Q: The target is an archaeal uridylate kinase: MLSRYVISLGGSLLSPREGLLEYLEEFRDLLLNELEEERQFFIVTGGGELARKYMDFSRGAGASQYHLDLIGIEATRMNALLLSSYFGEFSNGEPFRTVEEAALYGELYPVVVGGGTVPGHSTDAVSALVAERVGAELFVNLTAVDGVYDRDPRKHEDARLLEKISTEELLRLTVSGGFSAGTHMVIDPLAAVILHRSGIKCAVANGSKLDNLKSILRGEEFAGTLILPSGGCR

The starting binder is a nanobody, numbered sequentially along its chain: QLQLVESGGGLVQAGGSLRLSCTASGSTYSMGWFRQGPGKEREFVAYIDWFIGETYYADSVKGRFTISRDNAKNTLYLQMNSLKSEDTAVYYCAAIIGFADDPEFVWGKGTRVTVSS

Predicted starting complex, target first:
């Protein structure tokens, strides 16, 4: 029986830097090693700094929000294409353009890669929709922060990392945290709603530390936040 | 800068109906309604996805509230039927921008709904 995992890979983790090659090789090797356990991976890449920079230039020209989101989508797809090149024949060559296309590629490839799809969907929302569509066992959010905090850790020295919460509490935190300018949300409200309605177990962890991902995939304790469906098993 | 302006709030008897509107100053496609009751934190009410046309509702309003949009007017609506006293809140329109992995809310200023028994 094939176990399916969806990984939302934060775009900041894919920003050009020294050591990116080694990071991507390690990420690839980790996932390819897990294929021997009858596992399948769907990976959605973010846009990161690339997206922000190009969107800023276009915003300066007066571009509509729709156009800005199209630019962001292209940046996420470029990162997806970069990532797919490391998986070679194990993955689809061209990033999927829709959630349904991701599911179709899942019938052909053990690793399925894509980015943004349509304006208004964050890559976390796309990841959540893919997870719902393919019946994923686990949604993994790999981000630049250590997990979900009770308050913004950049503003509060006493912020506490939440090790285990429900999808209902995630949704509450996402809405509460989004009211003030400059407050980052690890997962946006749309993604949280989808995860909650789908009853999908989630893990949020710092993706710069691939030992976290290894532990998550093996069902071991990890540094980050485990998010469980409200109301029990689904 | 995207700006959102809500209207349509007011006083209504329990069991009654109201329709809220939110006009956006520019094109948007992922928008929703949120509310903050007295002494409570802001909570999700309803959300609409522009491109696939899907709607999402909090359990507490499902079957009573309907979210919709008019693309030509850049206007989001919330039709609220069978109102209850617990629906009393300031209702906020919001859009999510900042695509990729750094989304950000743009919030309206809110419109007050009071449901009397």
């Amino acid at each position: 029986m094939l176990s399916r995992y969806v990984i939302s890979l934060g775009g900041s983790l894919l920003s050009p830097r020294e050591g990116l090659l080694e990071y991507l090789e390690e990420f690839r090797d980790l996932l390819l090693n897990e294929l021997e356990e009858e596992r399948q991976f769907f990976i959605v890449t973010g846009g990161g700094e690339l997206a922000r920079k190009y969107m800023d230039f276009s915003r300066g020209a007066g571009a509509s929000q729709y156009h800005l989101d199209l630019i962001g989508i292209e940046a996420t797809r470029m990162n997806a294409l970069l990532l797919s090149s490391y998986f070679g024949e194990f993955s689809n060559g061209e990033p999927f353009r829709t959630v349904e296309e991701a599911a179709l590629y899942g019938e052909l490839y053990p690793v399925v890669v894509g980015g943004g799809t349509v304006p208004g969907h964050s890559t976390d929302a796309v990841s959540a929709l893919v997870a719902e569509r393919v019946g994923a066992e686990l949604f993994v959010n790999l981000t630049a922060v250590d997990g979900v905090y009770d308050r913004d850790p950049r503003k509060h020295e006493d912020a506490r990392l939440l090790e285990k919460i429900s999808t209902e509490e995630l949704l509450r935190l996402t809405v509460s945290g989004g009211f003030s300018a400059g407050t980052h949300m690890v997962i946006d409200p749309l993604a949280a709603v989808i995860l909650h309605r789908s009853g999908i177990k989630c893990a949020v962890a710092n993706g710069s530390k691939l030992d976290n991902l290894k532990s998550i995939l093996r069902g071991e304790e990890f540094a980050g936040t485990l998010i469980l469906p409200s109301g029990g098993c689904r | 800068q995207l700006q959102l302006v809500e209207s349509g709030g007011g006083l209504v008897q329990a069991g009654g109906s109201l329709r809220l509107s939110c006009t956006a100053s520019g094109s948007t496609y992922s928008m929703g309604w949120f509310r903050q009751g007295p002494g409570k934190e802001r909570e999700f009410v309803a959300y609409i996805d522009w491109f696939i046309g899907e709607t999402y509702y909090a359990d507490s309003v499902k079957g009573r509230f309907t979210i919709s949009r008019d693309n030509a007017k850049n206007t989001l609506y919330l039709q609220m039927n069978s109102l209850k006293s617990e629906d009393t809140a300031v209702y906020y329109c919001a859009a999510i921008i900042g695509f990729a992995d750094d989304p950000e809310f743009v919030w309206g200023k809110g419109t007050r709904v009071t449901v009397s028994s």

All structures and outcomes here are computed predictions, untested by experiment.

Could you help me understand the effect of Y56Q and D101H on recognition? Binder Tyr56 rests on the target's Leu190, Val193 and Arg197, and binder Asp101 hydrogen-bonds to the target backbone at Gly11 and Ser12.

A: Recognition is predicted to suffer, so the starting design remains the reference, the one to beat. The mutant cannot be placed reliably, leaving the cause unclear.

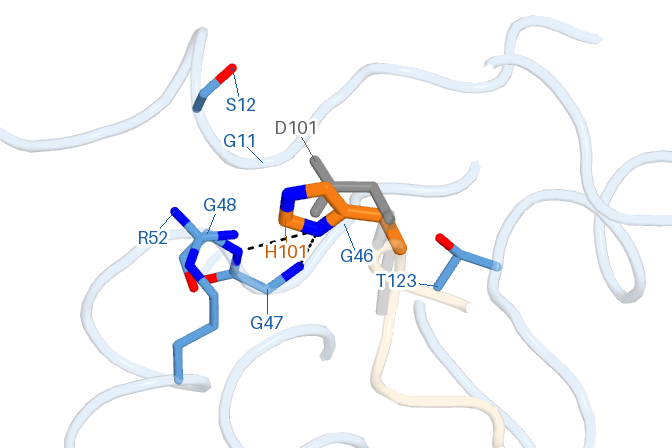
D101H near target Gly11 and Ser12, with the old side chain gray, the new one orange and target residues blue. Here and below, any dashes link polar atoms that lie close in one sampled model; the text counts only contacts that most of the models share.

Q: Do A100L, D102Y and F105Y compromise recognition? The binder's Ala100 backbone and Asp102 hydrogen-bond to target Thr123 and His184 respectively, while its Phe105 touches target Gly178, Met185 and Pro189.

A: Yes, predicted recognition is compromised, and the reference stays. All three side chains grow, so crowding is possible, but there is no dependable pose to show it.

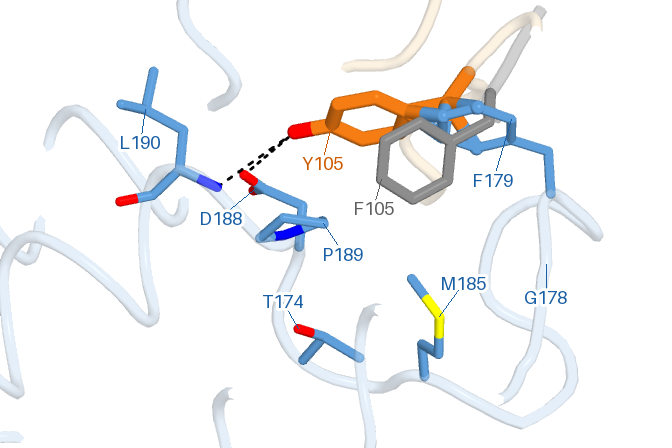
F105Y beside target Gly178, Met185 and Pro189.

Q: What consequence do S30N, F99A and F105L have for binding? Binder Ser30 hydrogen-bonds to the target's Gly120 backbone, Phe99 lies against target His121 and Ser122, and Phe105 against target Gly178, Met185 and Pro189.

A: Predicted binding becomes stronger, making this the reference. Asn30 keeps the backbone bond and adds one to His121, Ala99 meets target Asp69 and Ile73, and Leu105 retains only Pro189. Binder Asp102 gains a salt bridge to target Arg52, though binder Tyr29 loses target Asp69. Smaller side chains may let the binder's long loop settle better, but no substitution can be credited alone.

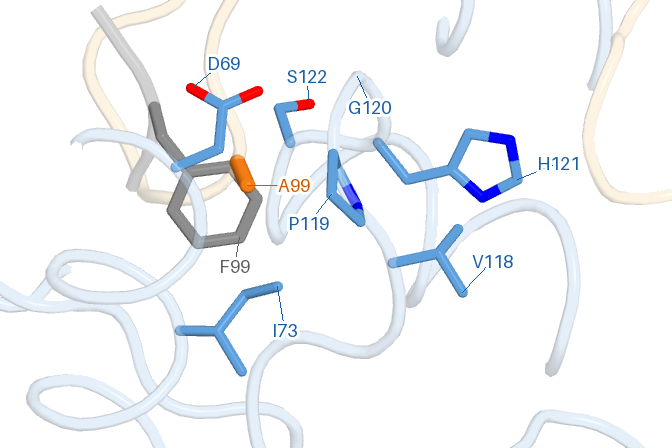
F99A with target Asp69, Ile73, His121 and Ser122.

Q: Do Y29I, N30S and F51K reduce affinity? Binder Tyr29 touches target Tyr66, Pro119 and Gly120, Asn30 bonds to target Gly120 and His121, and Phe51 covers target Val118 and Pro119.

A: Yes, modelled affinity decreases, so the reference stands. Ile29 keeps those neighbours, but Ser30 loses the His121 bond and Lys51 leaves its nonpolar patch for Tyr66. Binder Glu54 also loses its salt bridge to target Arg197. Any of these losses could contribute.

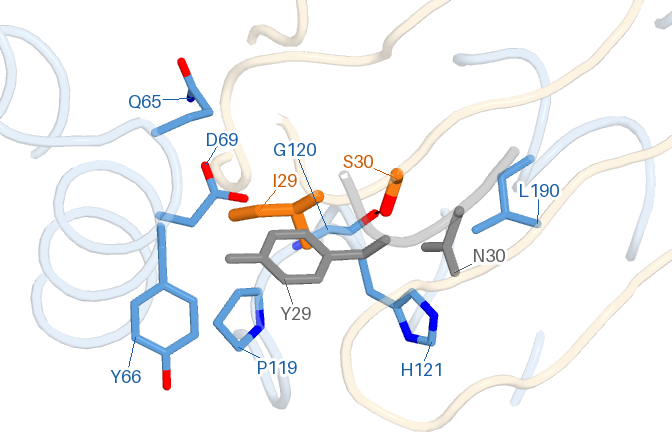
Y29I and N30S near target Tyr66, Pro119, Gly120 and His121.

Q: How do D49T, F51L and L105M affect recognition? Binder Asp49 hydrogen-bonds to target His121, Phe51 contacts target Val118 and Pro119, and Leu105 meets target Pro189.

A: Recognition is predicted to suffer greatly, and the reference is kept. Removing the carboxylate that partners His121 might matter, but the mutant's placement is too uncertain to tell.

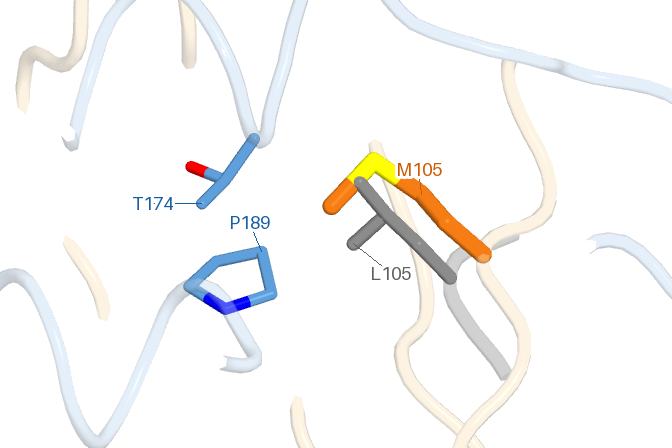
L105M beside target Thr174 and Pro189.

Q: Do Y56F and P103I compromise recognition? Binder Tyr56 now lies on target Val193 and Arg197, and Pro103 on target Ser122 and Asp188.

A: No, predicted recognition improves, and this becomes the reference. Phe56 adds target Ile194, while Ile103 keeps Ser122. Binder Ala100 gains a backbone bond to target His121, and binder Asp102 trades target Arg52 for Met55. Replacing the rigid proline may help the backbones pair, though the two substitutions are not separated.

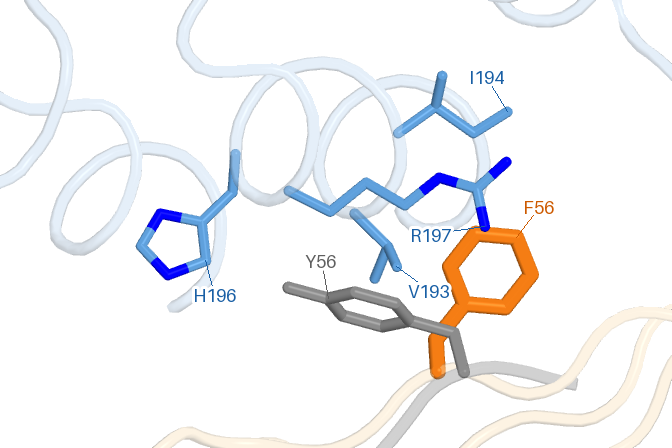
Y56F against target Val193, Ile194 and Arg197.

Q: What do Y29F, F56R and I103L do to binding? Binder Tyr29 touches target Tyr66 and Pro119, Phe56 target Val193, Ile194 and Arg197, and Ile103 target Ser122.

A: Computed binding becomes far weaker, leaving the reference in place. No trustworthy pose emerges, although arginine would plausibly be a poor match for a nonpolar patch beside the positive Arg197.

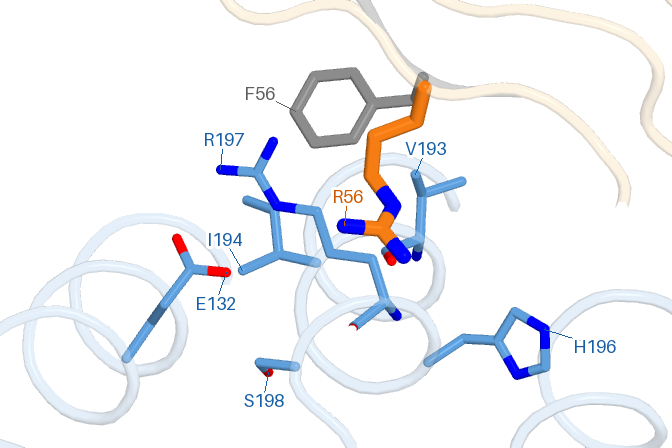
F56R, overlaid on the reference's pose, near target Val193, Ile194 and Arg197.

Q: Do F56Y and I97T reduce affinity? Binder Phe56 sits on the target helix bearing Val193, Ile194 and Arg197, and binder Ile97 touches target Gln65.

A: Yes, affinity is expected to decrease, so the reference holds. Tyr56 exchanges Ile194 for target Leu190, while Thr97 makes no lasting contact. Since tyrosine still covers the helix, losing Gln65 seems the likelier cause.

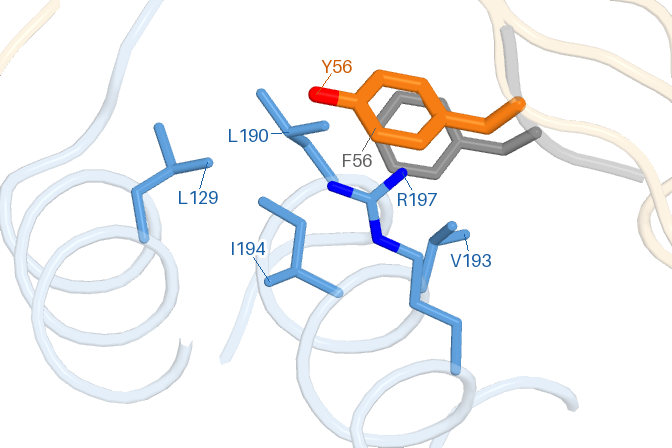
F56Y with target Leu190, Val193, Ile194 and Arg197.

Q: Could you explain the effect of Y29Q and A100Y on recognition? Binder Tyr29 rests on target Tyr66 and Pro119, and the binder's Ala100 backbone pairs with that of target His121 and Thr123.

A: Predicted recognition suffers badly, and neither substitution is kept. Gln29 has no stable partner, and Tyr100 reaches target Met55 and Gly72 but loses both backbone bonds. The added bulk probably fails to repay the lost pairing and ring contacts.

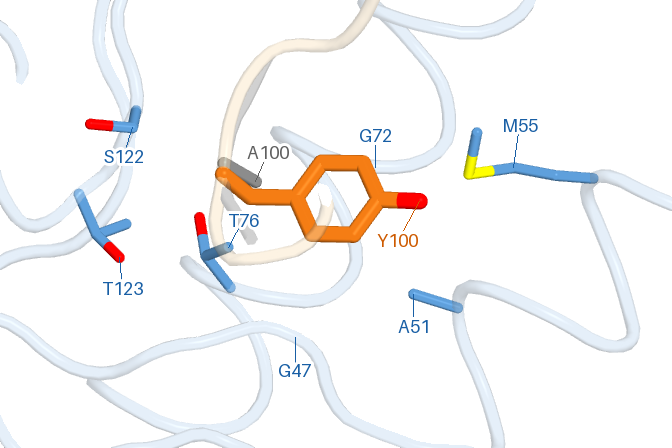
A100Y among target Met55, Gly72 and Thr123.

Q: Do F51Y, F56Y and I96T compromise recognition? Binder Phe51 contacts target Val118 and Pro119, Phe56 contacts target Val193, Ile194 and Arg197, and Ile96 only grazes target Gly120, Asp188 and Leu190.

A: No, modelled recognition improves, giving a new reference. Tyr51 keeps Val118, Tyr56 adds Leu190 while holding Ile194, and Thr96 just brushes Gly120. Binder Tyr29 regains its hydrogen bond to target Asp69. The gain may reflect better overall seating; F56Y also appeared in a poorer mutant, so it cannot simply take the credit.

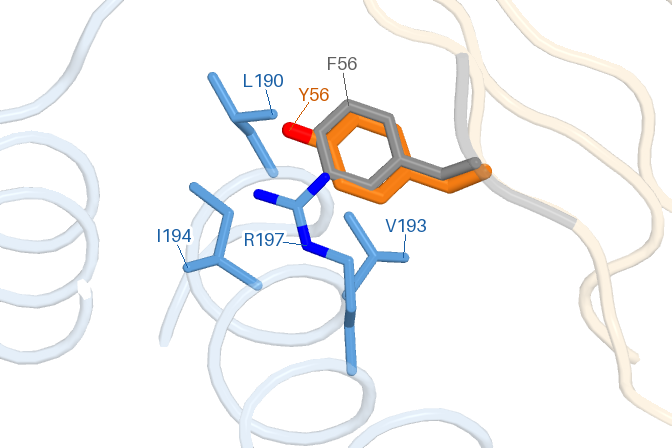
F56Y alongside target Leu190, Val193, Ile194 and Arg197.

Q: What consequence does I52S have for binding? Binder Ile52 has no consistent contact with the target.

A: Predicted binding becomes stronger, and this mutant is now the reference. Ser52 has no regular partner either, so contacts do not explain the gain. A small polar residue may suit an exposed position better.

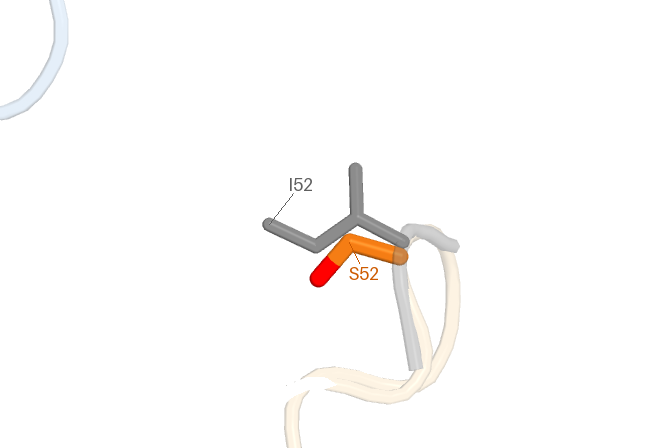
I52S, with no target residue close enough to be drawn.

Q: Do W50S, A99F and I103P reduce affinity? Binder Trp50 lies on target Pro119 and hydrogen-bonds to its backbone, Ala99 touches target Asp69 and Ile73, and Ile103 target Gly120, Ser122 and Asp188.

A: Yes, computed affinity decreases, and the reference stays. Ser50 disengages, Phe99 moves to target Met55 and Leu68, and Pro103 keeps only Asp188. Backbone bonds from binder Gly98 and Ala100 to target Gly120 and His121 vanish, suggesting a poorer loop fit on top of the lost tryptophan.

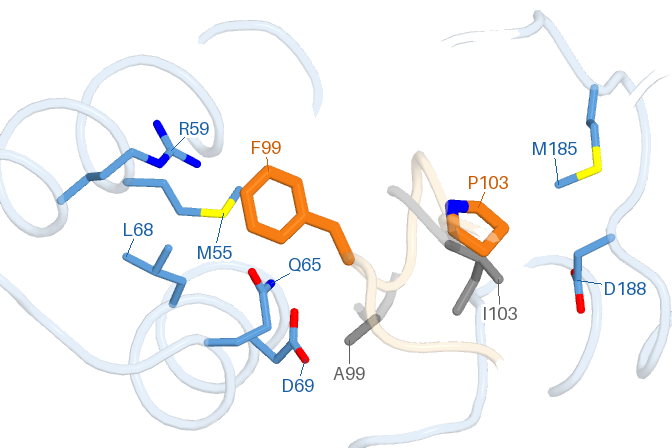
A99F and I103P near target Met55, Leu68, Asp69 and Asp188.

Q: How do M31S, E54S and E104Q affect recognition? Of these binder residues, only Glu54 consistently engages the target, through a salt bridge to its Arg197.

A: Predicted recognition looks essentially the same, so the reference is retained. None of the new residues holds a contact, and both that bridge and binder Asp102's to target Arg52, present again in the reference, disappear. They may be dispensable, or offset by new contacts such as binder Tyr47 with target Val193.

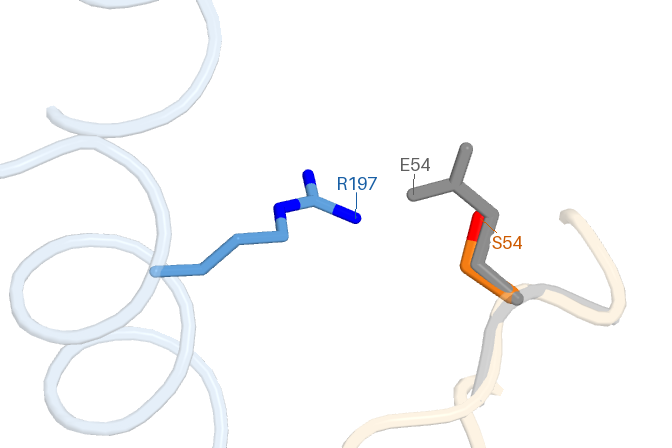
E54S beside target Arg197.

Q: Does W50H compromise recognition? Binder Trp50 covers target Pro119 and bonds to its backbone.

A: Yes, recognition is predicted to worsen, and tryptophan stays. His50 keeps neither interaction. This lone substitution suggests that the larger indole supplies reach and surface that histidine cannot, although both can donate a hydrogen bond.

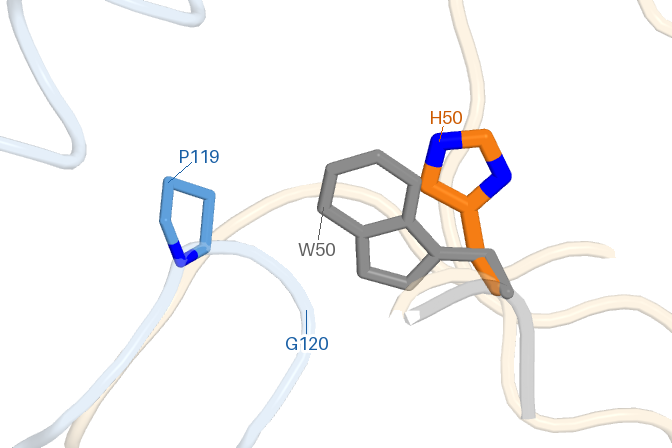
W50H near target Pro119 and Gly120.

Q: What do D49N and A100T mean for binding? Binder Asp49 bonds to target His121 and touches target Leu190, while binder Ala100 pairs with the target backbone at His121 and Thr123.

A: Modelled binding becomes much weaker, so the reference stands. Asn49 still bonds to His121 and adds the target's Pro119 backbone. Thr100 meets target Gly72 and Thr76, keeping only the Thr123 bond. The pose shifts and binder Trp50 loses Pro119, perhaps because of the branched threonine, the missing charge or both.

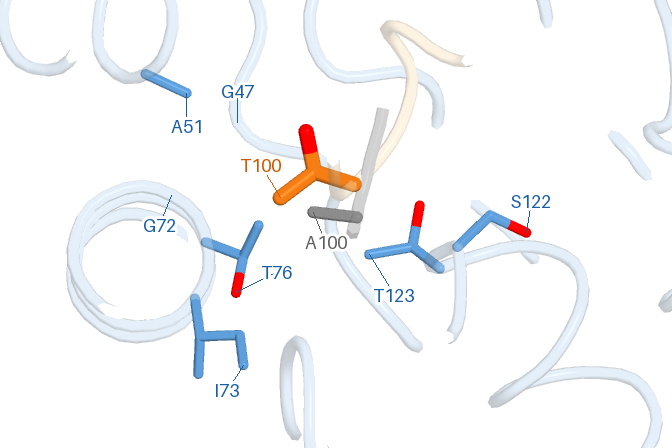
A100T among target Gly72, Thr76 and Thr123.

Q: Does Y56V reduce affinity? Binder Tyr56 spans target Leu190, Val193, Ile194 and Arg197.

A: Yes, predicted affinity decreases, and tyrosine is kept. Val56 reaches only Val193 and Arg197, probably being too short to cover the helix face as a ring does.

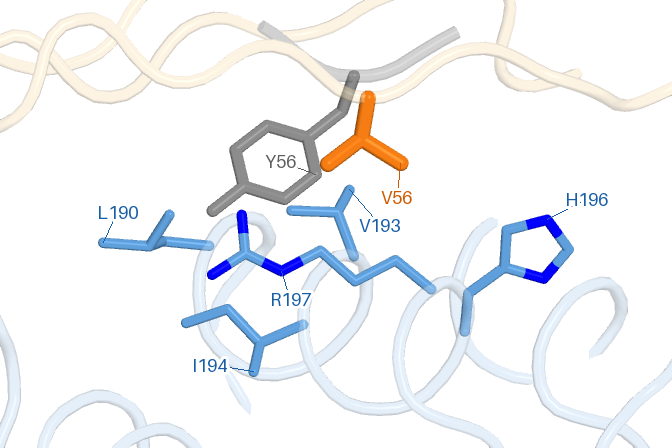
Y56V with target Leu190, Val193, Ile194 and Arg197.

Q: Which design comes out best overall?

A: The one carrying S30N, F51Y, I52S, I96T, F99A, P103I and F105L. It has a confidently modelled interface and is predicted to bind far better than the start: QLQLVESGGGLVQAGGSLRLSCTASGSTYNMGWFRQGPGKEREFVAYIDWYSGETYYADSVKGRFTISRDNAKNTLYLQMNSLKSEDTAVYYCAATIGAADDIELVWGKGTRVTVSS

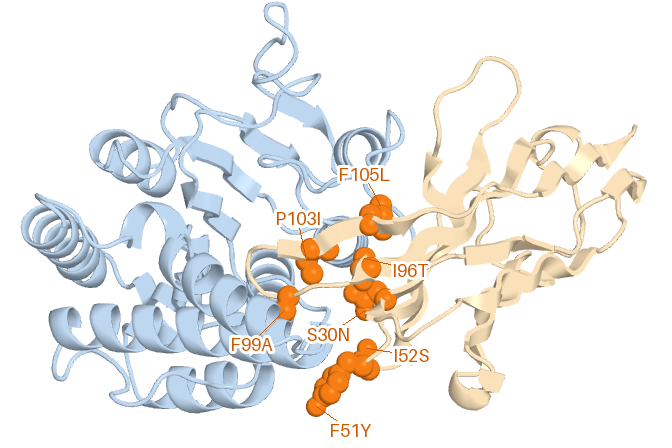
The final complex, with the target pale blue, the binder pale orange and side chains that differ from the start as orange spheres.

Q: What does this target want from a binder?

A: The predictions favor a close grip on the target loop from Val118 to Thr123. The binder supplies it through aromatic Tyr29, Trp50 and Tyr51, hydrogen-bonding Asn30 and Asp49, and the backbone of Gly98 and Ala100. They also favor an aromatic ring at binder position 56, across the target helix from Leu190 to Arg197.

Single substitutions support the binder's Trp50, Tyr56 and small, polar Ser52. Alanines at 99 and 100 and aliphatic side chains at 97, 103 and 105 are supported only by combined changes, and binder Glu54's salt bridge appears optional. The predictions argue against shrinking the side chains at 50 or 56 and, more tentatively, against adding bulk at 99 or 100, putting glutamine or arginine at 56, or replacing Tyr29 or Asp49.